A phenylalanine on a loop, with an arginine and an isoleucine close by in the chain, is the landmark of this site on a tail protein known from metagenomes. Facing it is a helical minibinder of 67 residues. All structures and binding effects described here come from computation, not from experiments.

Target sequence: MMDLVKIEITTPLPAEVTVGRTYEIEGVATITEGIGPPPFLYAEVQKKDWYKPEILEETTYERGFAIPIGGDFSITWRPTKAGKYEVTVVATPAPLSLPVIGVPPVVGQSDMMSVTTVEEHGKYTELQIVSYGKVEEA

Starting binder: HNYYNWSPEEERALRRFNREFKRLVREVPEDELRDALIRLVEGMPEGIREYLYYFVDFALYMMERRR

A model of the two together, with the target as the first chain:
Amino acid sequence: MMDLVKIEITTPLPAEVTVGRTYEIEGVATITEGIGPPPFLYAEVQKKDWYKPEILEETTYERGFAIPIGGDFSITWRPTKAGKYEVTVVATPAPLSLPVIGVPPVVGQSDMMSVTTVEEHGKYTELQIVSYGKVEEA
Amino acid sequence: HNYYNWSPEEERALRRFNREFKRLVREVPEDELRDALIRLVEGMPEGIREYLYYFVDFALYMMERRR
């Protein structure tokens, strides 16, 4: 099937990201046939089973939404849970004339990005150890 | 028809909207976000305002689906 919107990622997510940090997905959305206002872009985030990545655990839309301008877009993603993820940028038509029930229509999507989200280790603990009073050499 | 016929002023406003939208989504608590986004759209040029209301409604609808 031919997509009406071609989405090319120019700055993908890193293969490993940290919970609570913000990342940018950058790219270009090209409309192959002009039939309306610029499409709405969003990140579809699919959390996969840790051991069997073909098993889908959850799909979320973690606040990564954007409007392409001159074709260029930037989508922000801030992961909230550790895990294995497959992330895709998706285009849906705009405007939506009726309430969306279920999954919005898709007129384009990017290649998939495989991402591992990990917890940030406790750098706060290192600072506390220094101030907590390590024994000084006499 | 060519629906990408935004004026240069409207394109600049859309770029500002994209930056502010990202900031608000990151920084504003979930229960205050709708009002903050509506206020952002109300400050935009008239020619892009309806499109942006649809965008905000779409984004908020999609964010709530995970619940």
């Amino acid at each position: 099937m031919m997509d009406l919107v071609k989405i090319e990622i120019t700055t993908p997510l890193p293969a490993e990201v940290t919970v609570g940090r913000t990342y940018e997905i950058e790219g270009v959305a090209t409309i192959t046939e002009g039939i309306g206002p610029p499409p709405f872009l969003y990140a579809e985030v699919q959390k996969k089973d840790w051991y069997k990545p073909e098993i889908l655990e959850e799909t979320t839309y973690e606040r990564g939404f954007a409007i392409p301008i001159g074709g260029d877009f930037s989508i922000t993603w801030r992961p909230t849970k550790a895990g294995k993820y497959e992330v895709t940028v998706v285009a849906t038509p705009a405007p939506l004339s009726l309430p969306v029930i279920g999954v919005p229509p898709v007129v384009g999507q990017s290649d998939m990005m495989s991402v591992t989200t990990v917890e940030e280790h406790g750098k706060y603990t290192e600072l506390q150890i220094v101030s907590y009073g390590k024994v000084e050499e006499a | 028809h060519n629906y990408y016929n935004w004026s240069p002023e409207e394109e600049r406003a859309l770029r500002r909207f994209n930056r502010e939208f990202k900031r608000l989504v990151r920084e504003v608590p979930e229960d205050e976000l709708r009002d903050a986004l509506i206020r952002l759209v109300e400050g935009m040029p008239e020619g892009i305002r309806e499109y942006l209301y649809y965008f905000v409604d779409f984004a908020l609808y999609m964010m709530e689906r995970r619940r």

That phenylalanine is the target's Phe65, and the binder approaches it with helices 1 and 3. Each round mutates the parent, meaning the best design so far, and only a variant that ranks better replaces it.

Round 1 makes Leu52Asp in binder helix 3, where the leucine only grazes target Ile67. The variant ranks far worse, and no reliable bound structure emerges. So marginal a contact hardly explains this; the leucine may instead support the binder's own core, where a charge would be costly.

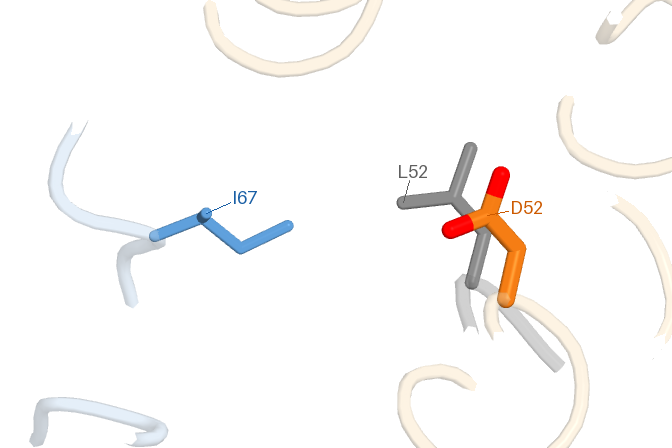
Leu52Asp laid onto the parent's pose near target Ile67, with the old side chain gray, the new one orange and the target blue. Only one of the repeated predictions is pictured each time, with dashes for its possible hydrogen bonds; a bond that most other predictions lack is treated as absent in the text.

Round 2 combines Asn18Tyr + Met62Glu. In helix 1, Asn18 hydrogen-bonds to the backbone of target Ile67, while Met62 in helix 3 nestles among target Tyr42, Tyr61, Phe65 and Pro104. The pair ranks far worse and cannot be placed with confidence. A carboxylate in that nonpolar pocket is a plausible cause, but the bulky tyrosine could also contribute.

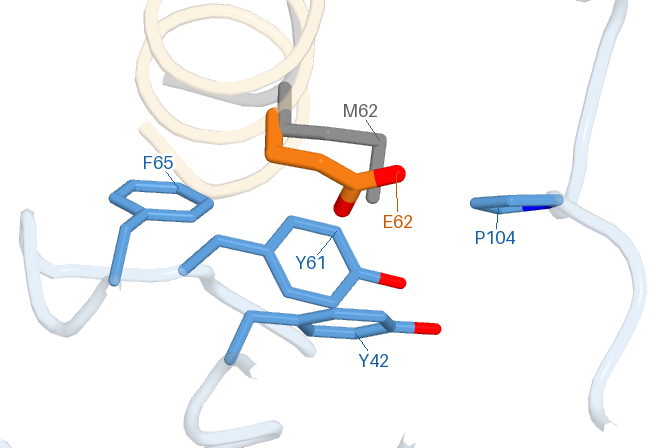
Met62Glu laid onto the parent's pose, with target Tyr42, Tyr61, Phe65 and Pro104.

Phe58Ala + Ala59Ser alters neighbors in helix 3 for round 3. Phe58 lies against target Phe40, Tyr42, Phe65, Thr92, Leu96 and Pro104, and Ala59 meets Phe65. This variant ranks far worse, with no dependable binding mode. Removing the ring probably leaves a cavity, although its effect cannot be separated from the serine's.

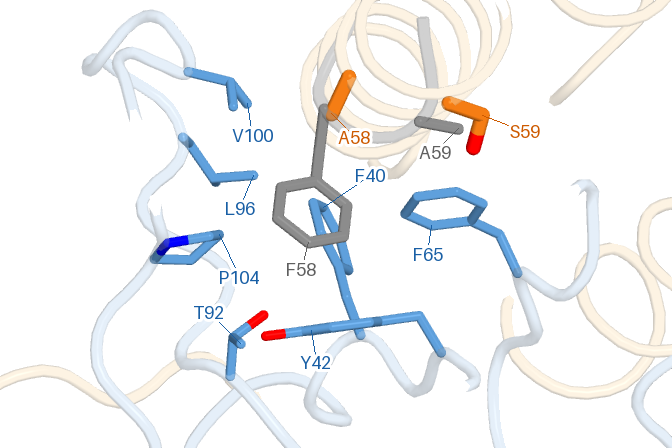
Phe58Ala + Ala59Ser among target Phe40, Tyr42, Phe65 and Pro104.

Round 4 tests Ile38Thr in helix 2, at a position with no lasting target contact. The ranking is essentially unchanged, so the parent stays. Threonine also stays clear of the target, and the loss of a hydrogen bond from binder Tyr61 to the backbone of target Val100 has no evident cost.

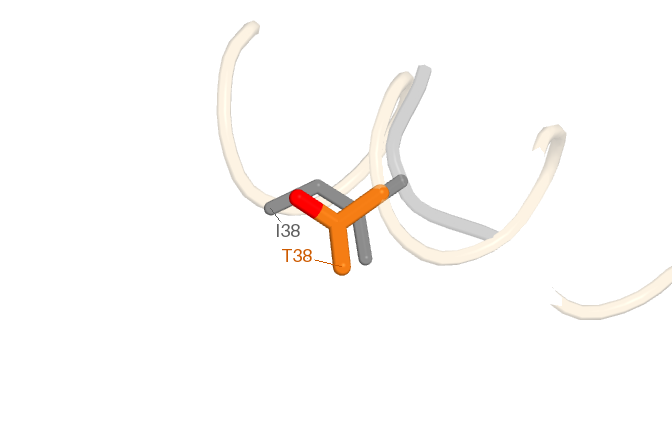
Ile38Thr, with no target residue near enough to draw.

In round 5, Lys22Arg replaces a helix 1 lysine that forms a salt bridge with target Glu24 and hydrogen bonds with target Ser74. It ranks about level with the parent. Arginine merely brushes target Ser74 and Thr76, which suggests that the lysine's precise bonds are dispensable when the positive charge remains.

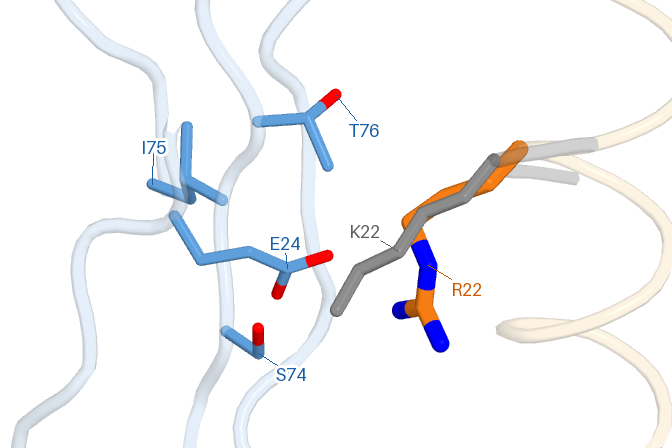
Lys22Arg beside target Glu24, Ser74 and Thr76.

Round 6 introduces Asn18Gln + Tyr54Gln. Asn18 bonds to the backbone of target Ile67, and Tyr54 in helix 3 rests on target Phe40 and Pro95. The variant ranks better and becomes the parent. Gln18 keeps the bond and reaches target Ala66, Gln54 retains the tyrosine's partners, and binder Tyr61 trades its bond to target Val100 for contact with Leu98. Extra reach at 18 or a slimmer side chain at 54 could be responsible; neither is tested alone.

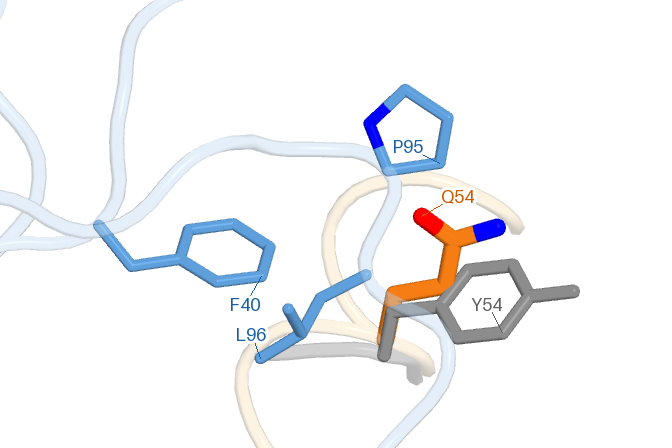
Tyr54Gln with target Phe40, Pro95 and Leu96.

Arg66Phe, in round 7, changes a residue of the binder's C-terminal tail that only skims target Thr59. The ranking hardly moves. The new ring lies against target Tyr61, Gly102 and Val103, but contacts from a presumably mobile tail may add little.

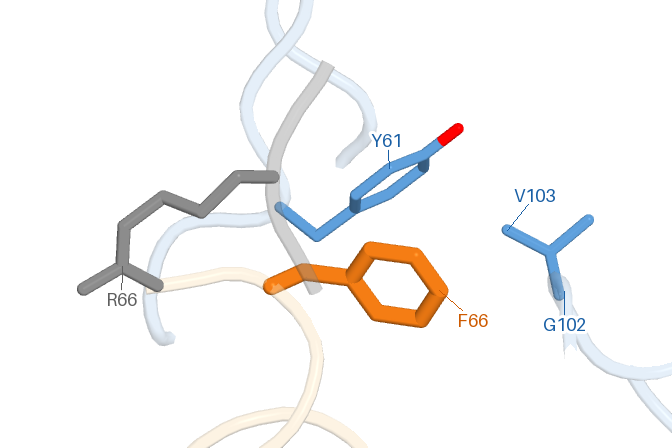
Arg66Phe with target Tyr61, Gly102 and Val103.

Round 8 makes Phe58Leu alone, replacing the ring seated among target Phe40, Tyr42, Phe65 and their neighbors. It ranks worse. Leucine still meets target Phe40, Thr92 and Pro104 but loses Tyr42, Phe65 and Leu96. Even with new contacts from binder Gln54 and Tyr61, a smaller aliphatic group appears to underfill this aromatic pocket.

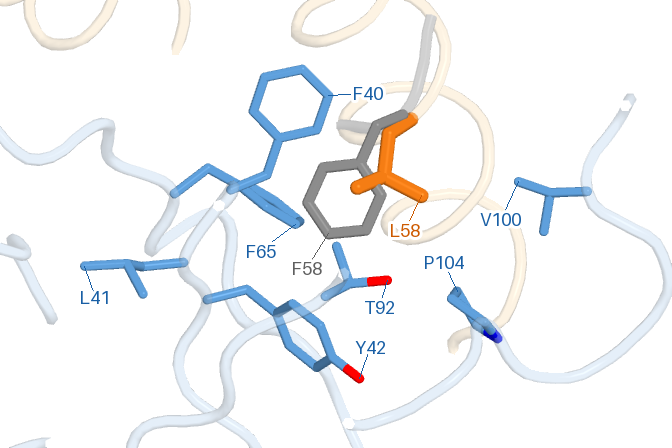
Phe58Leu among target Phe40, Tyr42, Phe65, Thr92 and Pro104.

Round 9 pairs Leu14Val + Met63Asn. Leu14 in helix 1 touches target Ile69, and Met63 in helix 3 touches target Phe65. Together the mutations rank worse. Val14 contacts target Ile67 and Ile69, Asn63 leaves Phe65 for target Arg63, and binder Gln18 loses target Ala66. Less nonpolar cover over Phe65 may be the cause, though valine's poor fit to helices could matter too.

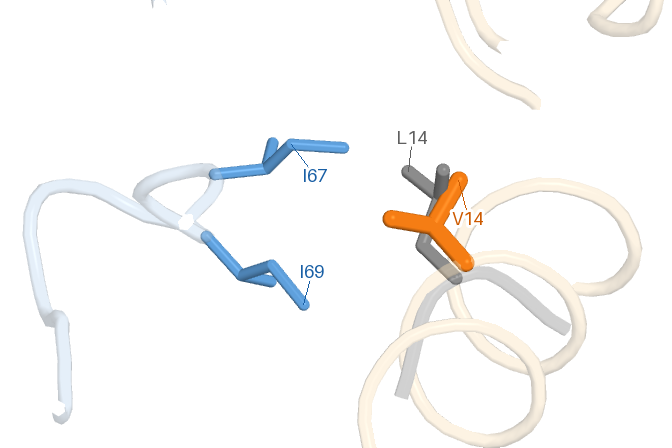
Leu14Val next to target Ile67 and Ile69.

Val25Leu + Arg67Gln follows in round 10. Val25 in helix 1 leans on target Arg63, and the terminal Arg67 on target Glu57 and Glu58. The result ranks much like the parent. Leu25 adds a backbone hydrogen bond to Arg63, Gln67 moves to target Thr59, and the binder's N-terminus picks up target Ala29 and Ile31. These peripheral changes seem either minor or offsetting.

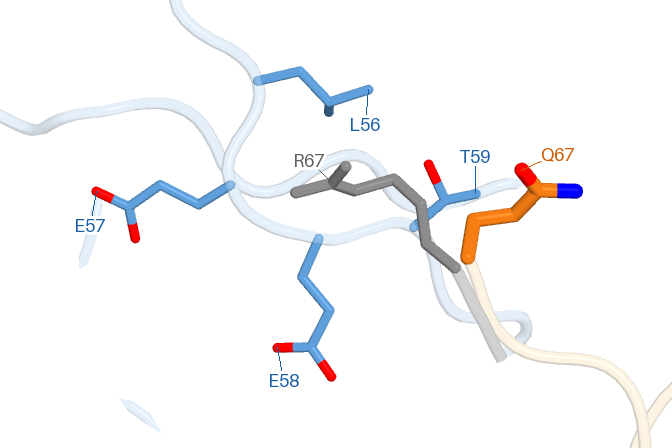
Arg67Gln near target Glu57, Glu58 and Thr59.

Round 11 applies Leu14Met to the leucine facing target Ile69. There is no real change in rank. Methionine spans target Ile67 and Ile69, and binder Tyr61 regains target Val100. Either nonpolar side chain apparently serves at this edge of the site.

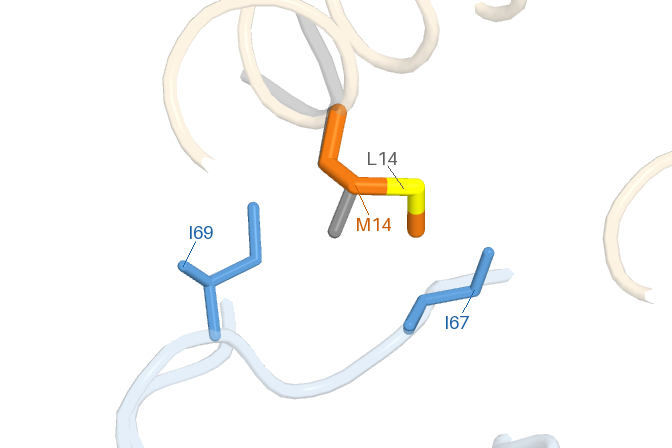
Leu14Met next to target Ile67 and Ile69.

In round 12, Lys22Glu reverses the charge that pairs with target Glu24 and bonds to the backbone of target Ser74. The variant ranks worse. Glu22 contacts only target Thr76, and binder Tyr51 loses target Ala94, although binder Tyr3 gains contacts. Since arginine gave up the salt bridge without penalty, repulsion from Glu24 is a likelier reason than the missing bond.

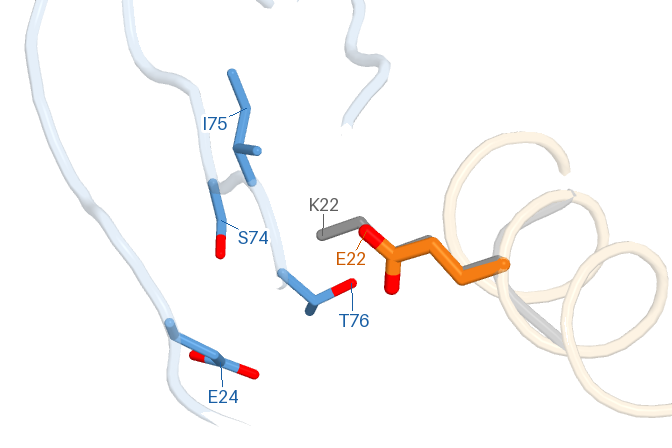
Lys22Glu beside target Glu24, Ser74 and Thr76.

Round 13 brings Met62Pro + Arg67Lys. In the parent, Met62 sits against target Tyr42, Phe65 and Pro104, and Arg67 against target Glu57 and Glu58. This combination ranks worse. Proline scarcely reaches target Arg63, lysine finds no stable partner, and the binder shifts, separating its Phe58 from Pro104. Proline probably both vacates the pocket and distorts helix 3, though it is not tested alone.

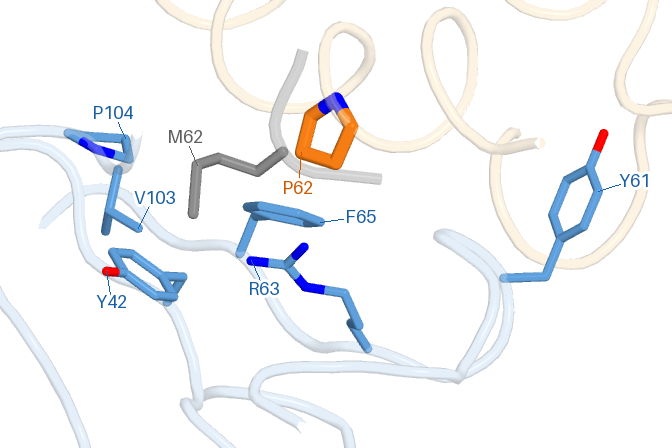
Met62Pro with target Tyr42, Arg63, Phe65 and Pro104.

Phe55Leu + Phe58Trp is the subject of round 14. Phe55 in helix 3 covers target Phe40, Phe65, Ala66 and Ile67, and Phe58 occupies the adjoining pocket. The design ranks far worse, leaving no trustworthy model of the complex. Leucine may be too small for its place, tryptophan too large, or both.

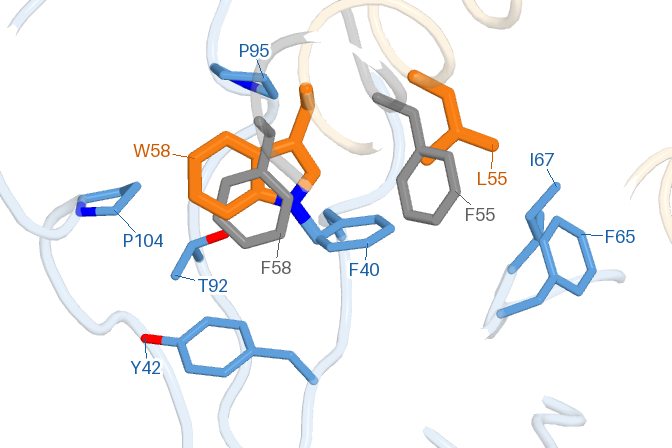
Phe55Leu + Phe58Trp among target Phe40, Tyr42, Phe65 and Ile67.

Round 15 puts Tyr3Glu in the binder's N-terminal loop, where the tyrosine lightly touches target Pro37. It ranks on a par with the parent. Glutamate makes no persistent contact, consistent with a position that contributes little in this design.

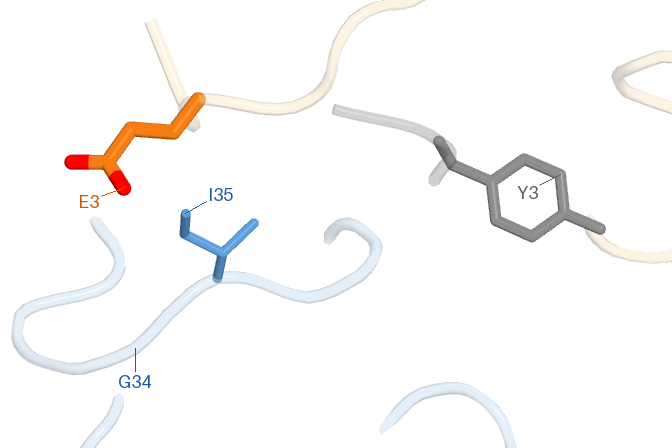
Tyr3Glu near target Gly34 and Ile35, with the parent laid onto the variant's pose.

Round 16 tries Ala59Met, at the small helix 3 residue touching target Phe65. The variant ranks better and takes over as parent. Methionine contacts both Phe65 and target Arg63, probably filling space that alanine leaves open. Helix 1 also adjusts: binder Lys22 and Val25 reach target Thr76, while Gln18 exchanges target Ala66 and its Ile67 hydrogen bond for contact with Ile69.

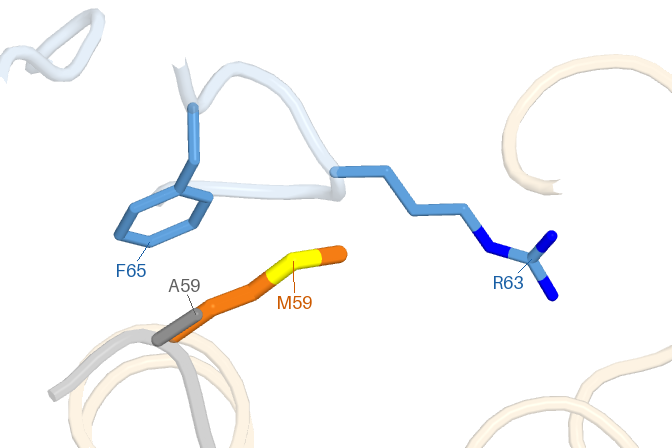
Ala59Met with target Arg63 and Phe65.

In round 17, Gln54Tyr + Met59Ala restores two starting residues. Gln54 currently touches target Phe40 and bonds to the backbone of Leu96, while Met59 spans target Arg63 and Phe65. The reversion ranks worse. Tyr54 keeps those interactions and adds packing with target Pro95 and Leu96, but Ala59 loses Arg63, and helix 1 loses its new contacts. Read alongside round 16, this points toward the missing methionine, without excluding a cost from tyrosine.

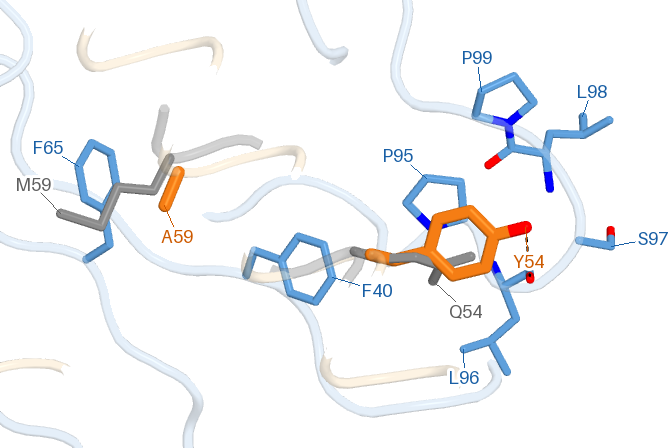
Gln54Tyr + Met59Ala with target Phe40, Phe65, Pro95 and Leu96.

Round 18 makes Arg26Phe in helix 1. The arginine touches target Thr22, forms a salt bridge with Glu24, and bonds through its own backbone to target Arg78. The mutant ranks worse. Phenylalanine lies against target Thr76 and Arg78, while binder Phe17, Val25 and Leu33 lose contacts. A neutral ring seems a poor substitute for a positive charge on this polar patch.

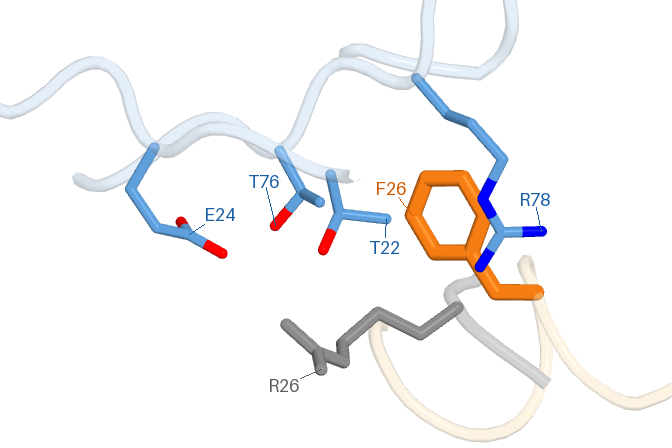
Arg26Phe with target Thr22, Glu24, Thr76 and Arg78.

The best design overall is that of round 16, carrying Asn18Gln + Tyr54Gln + Ala59Met. It ranks far better than the starting binder, and its interface is predicted with confidence.

Final binder: HNYYNWSPEEERALRRFQREFKRLVREVPEDELRDALIRLVEGMPEGIREYLYQFVDFMLYMMERRR

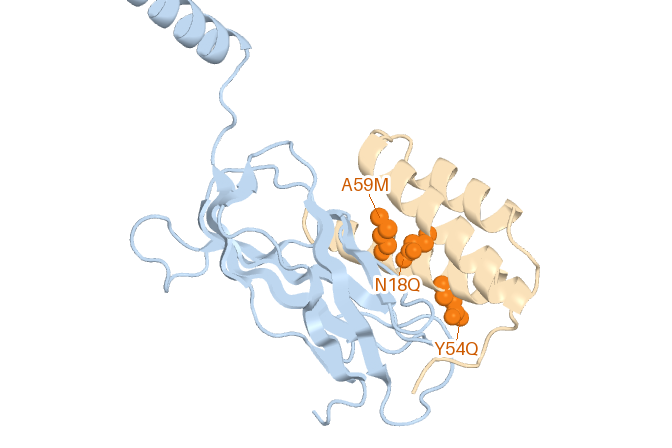
The final complex, with the target pale blue, the binder pale orange and the side chains of Asn18Gln + Tyr54Gln + Ala59Met as orange spheres.

Against this target, the predictions favor a closely fitted nonpolar face on helix 3, with binder Tyr51, Phe55, Phe58, Met59 and Met62 covering the surface around target Phe40, Tyr42 and Phe65. Single mutations support phenylalanine over leucine at binder position 58 and methionine over alanine at 59. The case for Phe55, Met62, Met63 and the glutamines at 18 and 54 rests on paired mutations, and that for Tyr51 on its modelled contacts alone.

On helix 1, the predictions favor positive side chains at 22 and 26, near target Glu24, and accept leucine or methionine at 14, beside target Ile69. They disfavor an acid at binder position 22 or 52, and variants that resize Phe58 or put glutamate or proline at 62. Extra contacts from the binder's termini bring no clear gain in predicted binding, so a new contact needs to be judged by where it falls and what it replaces.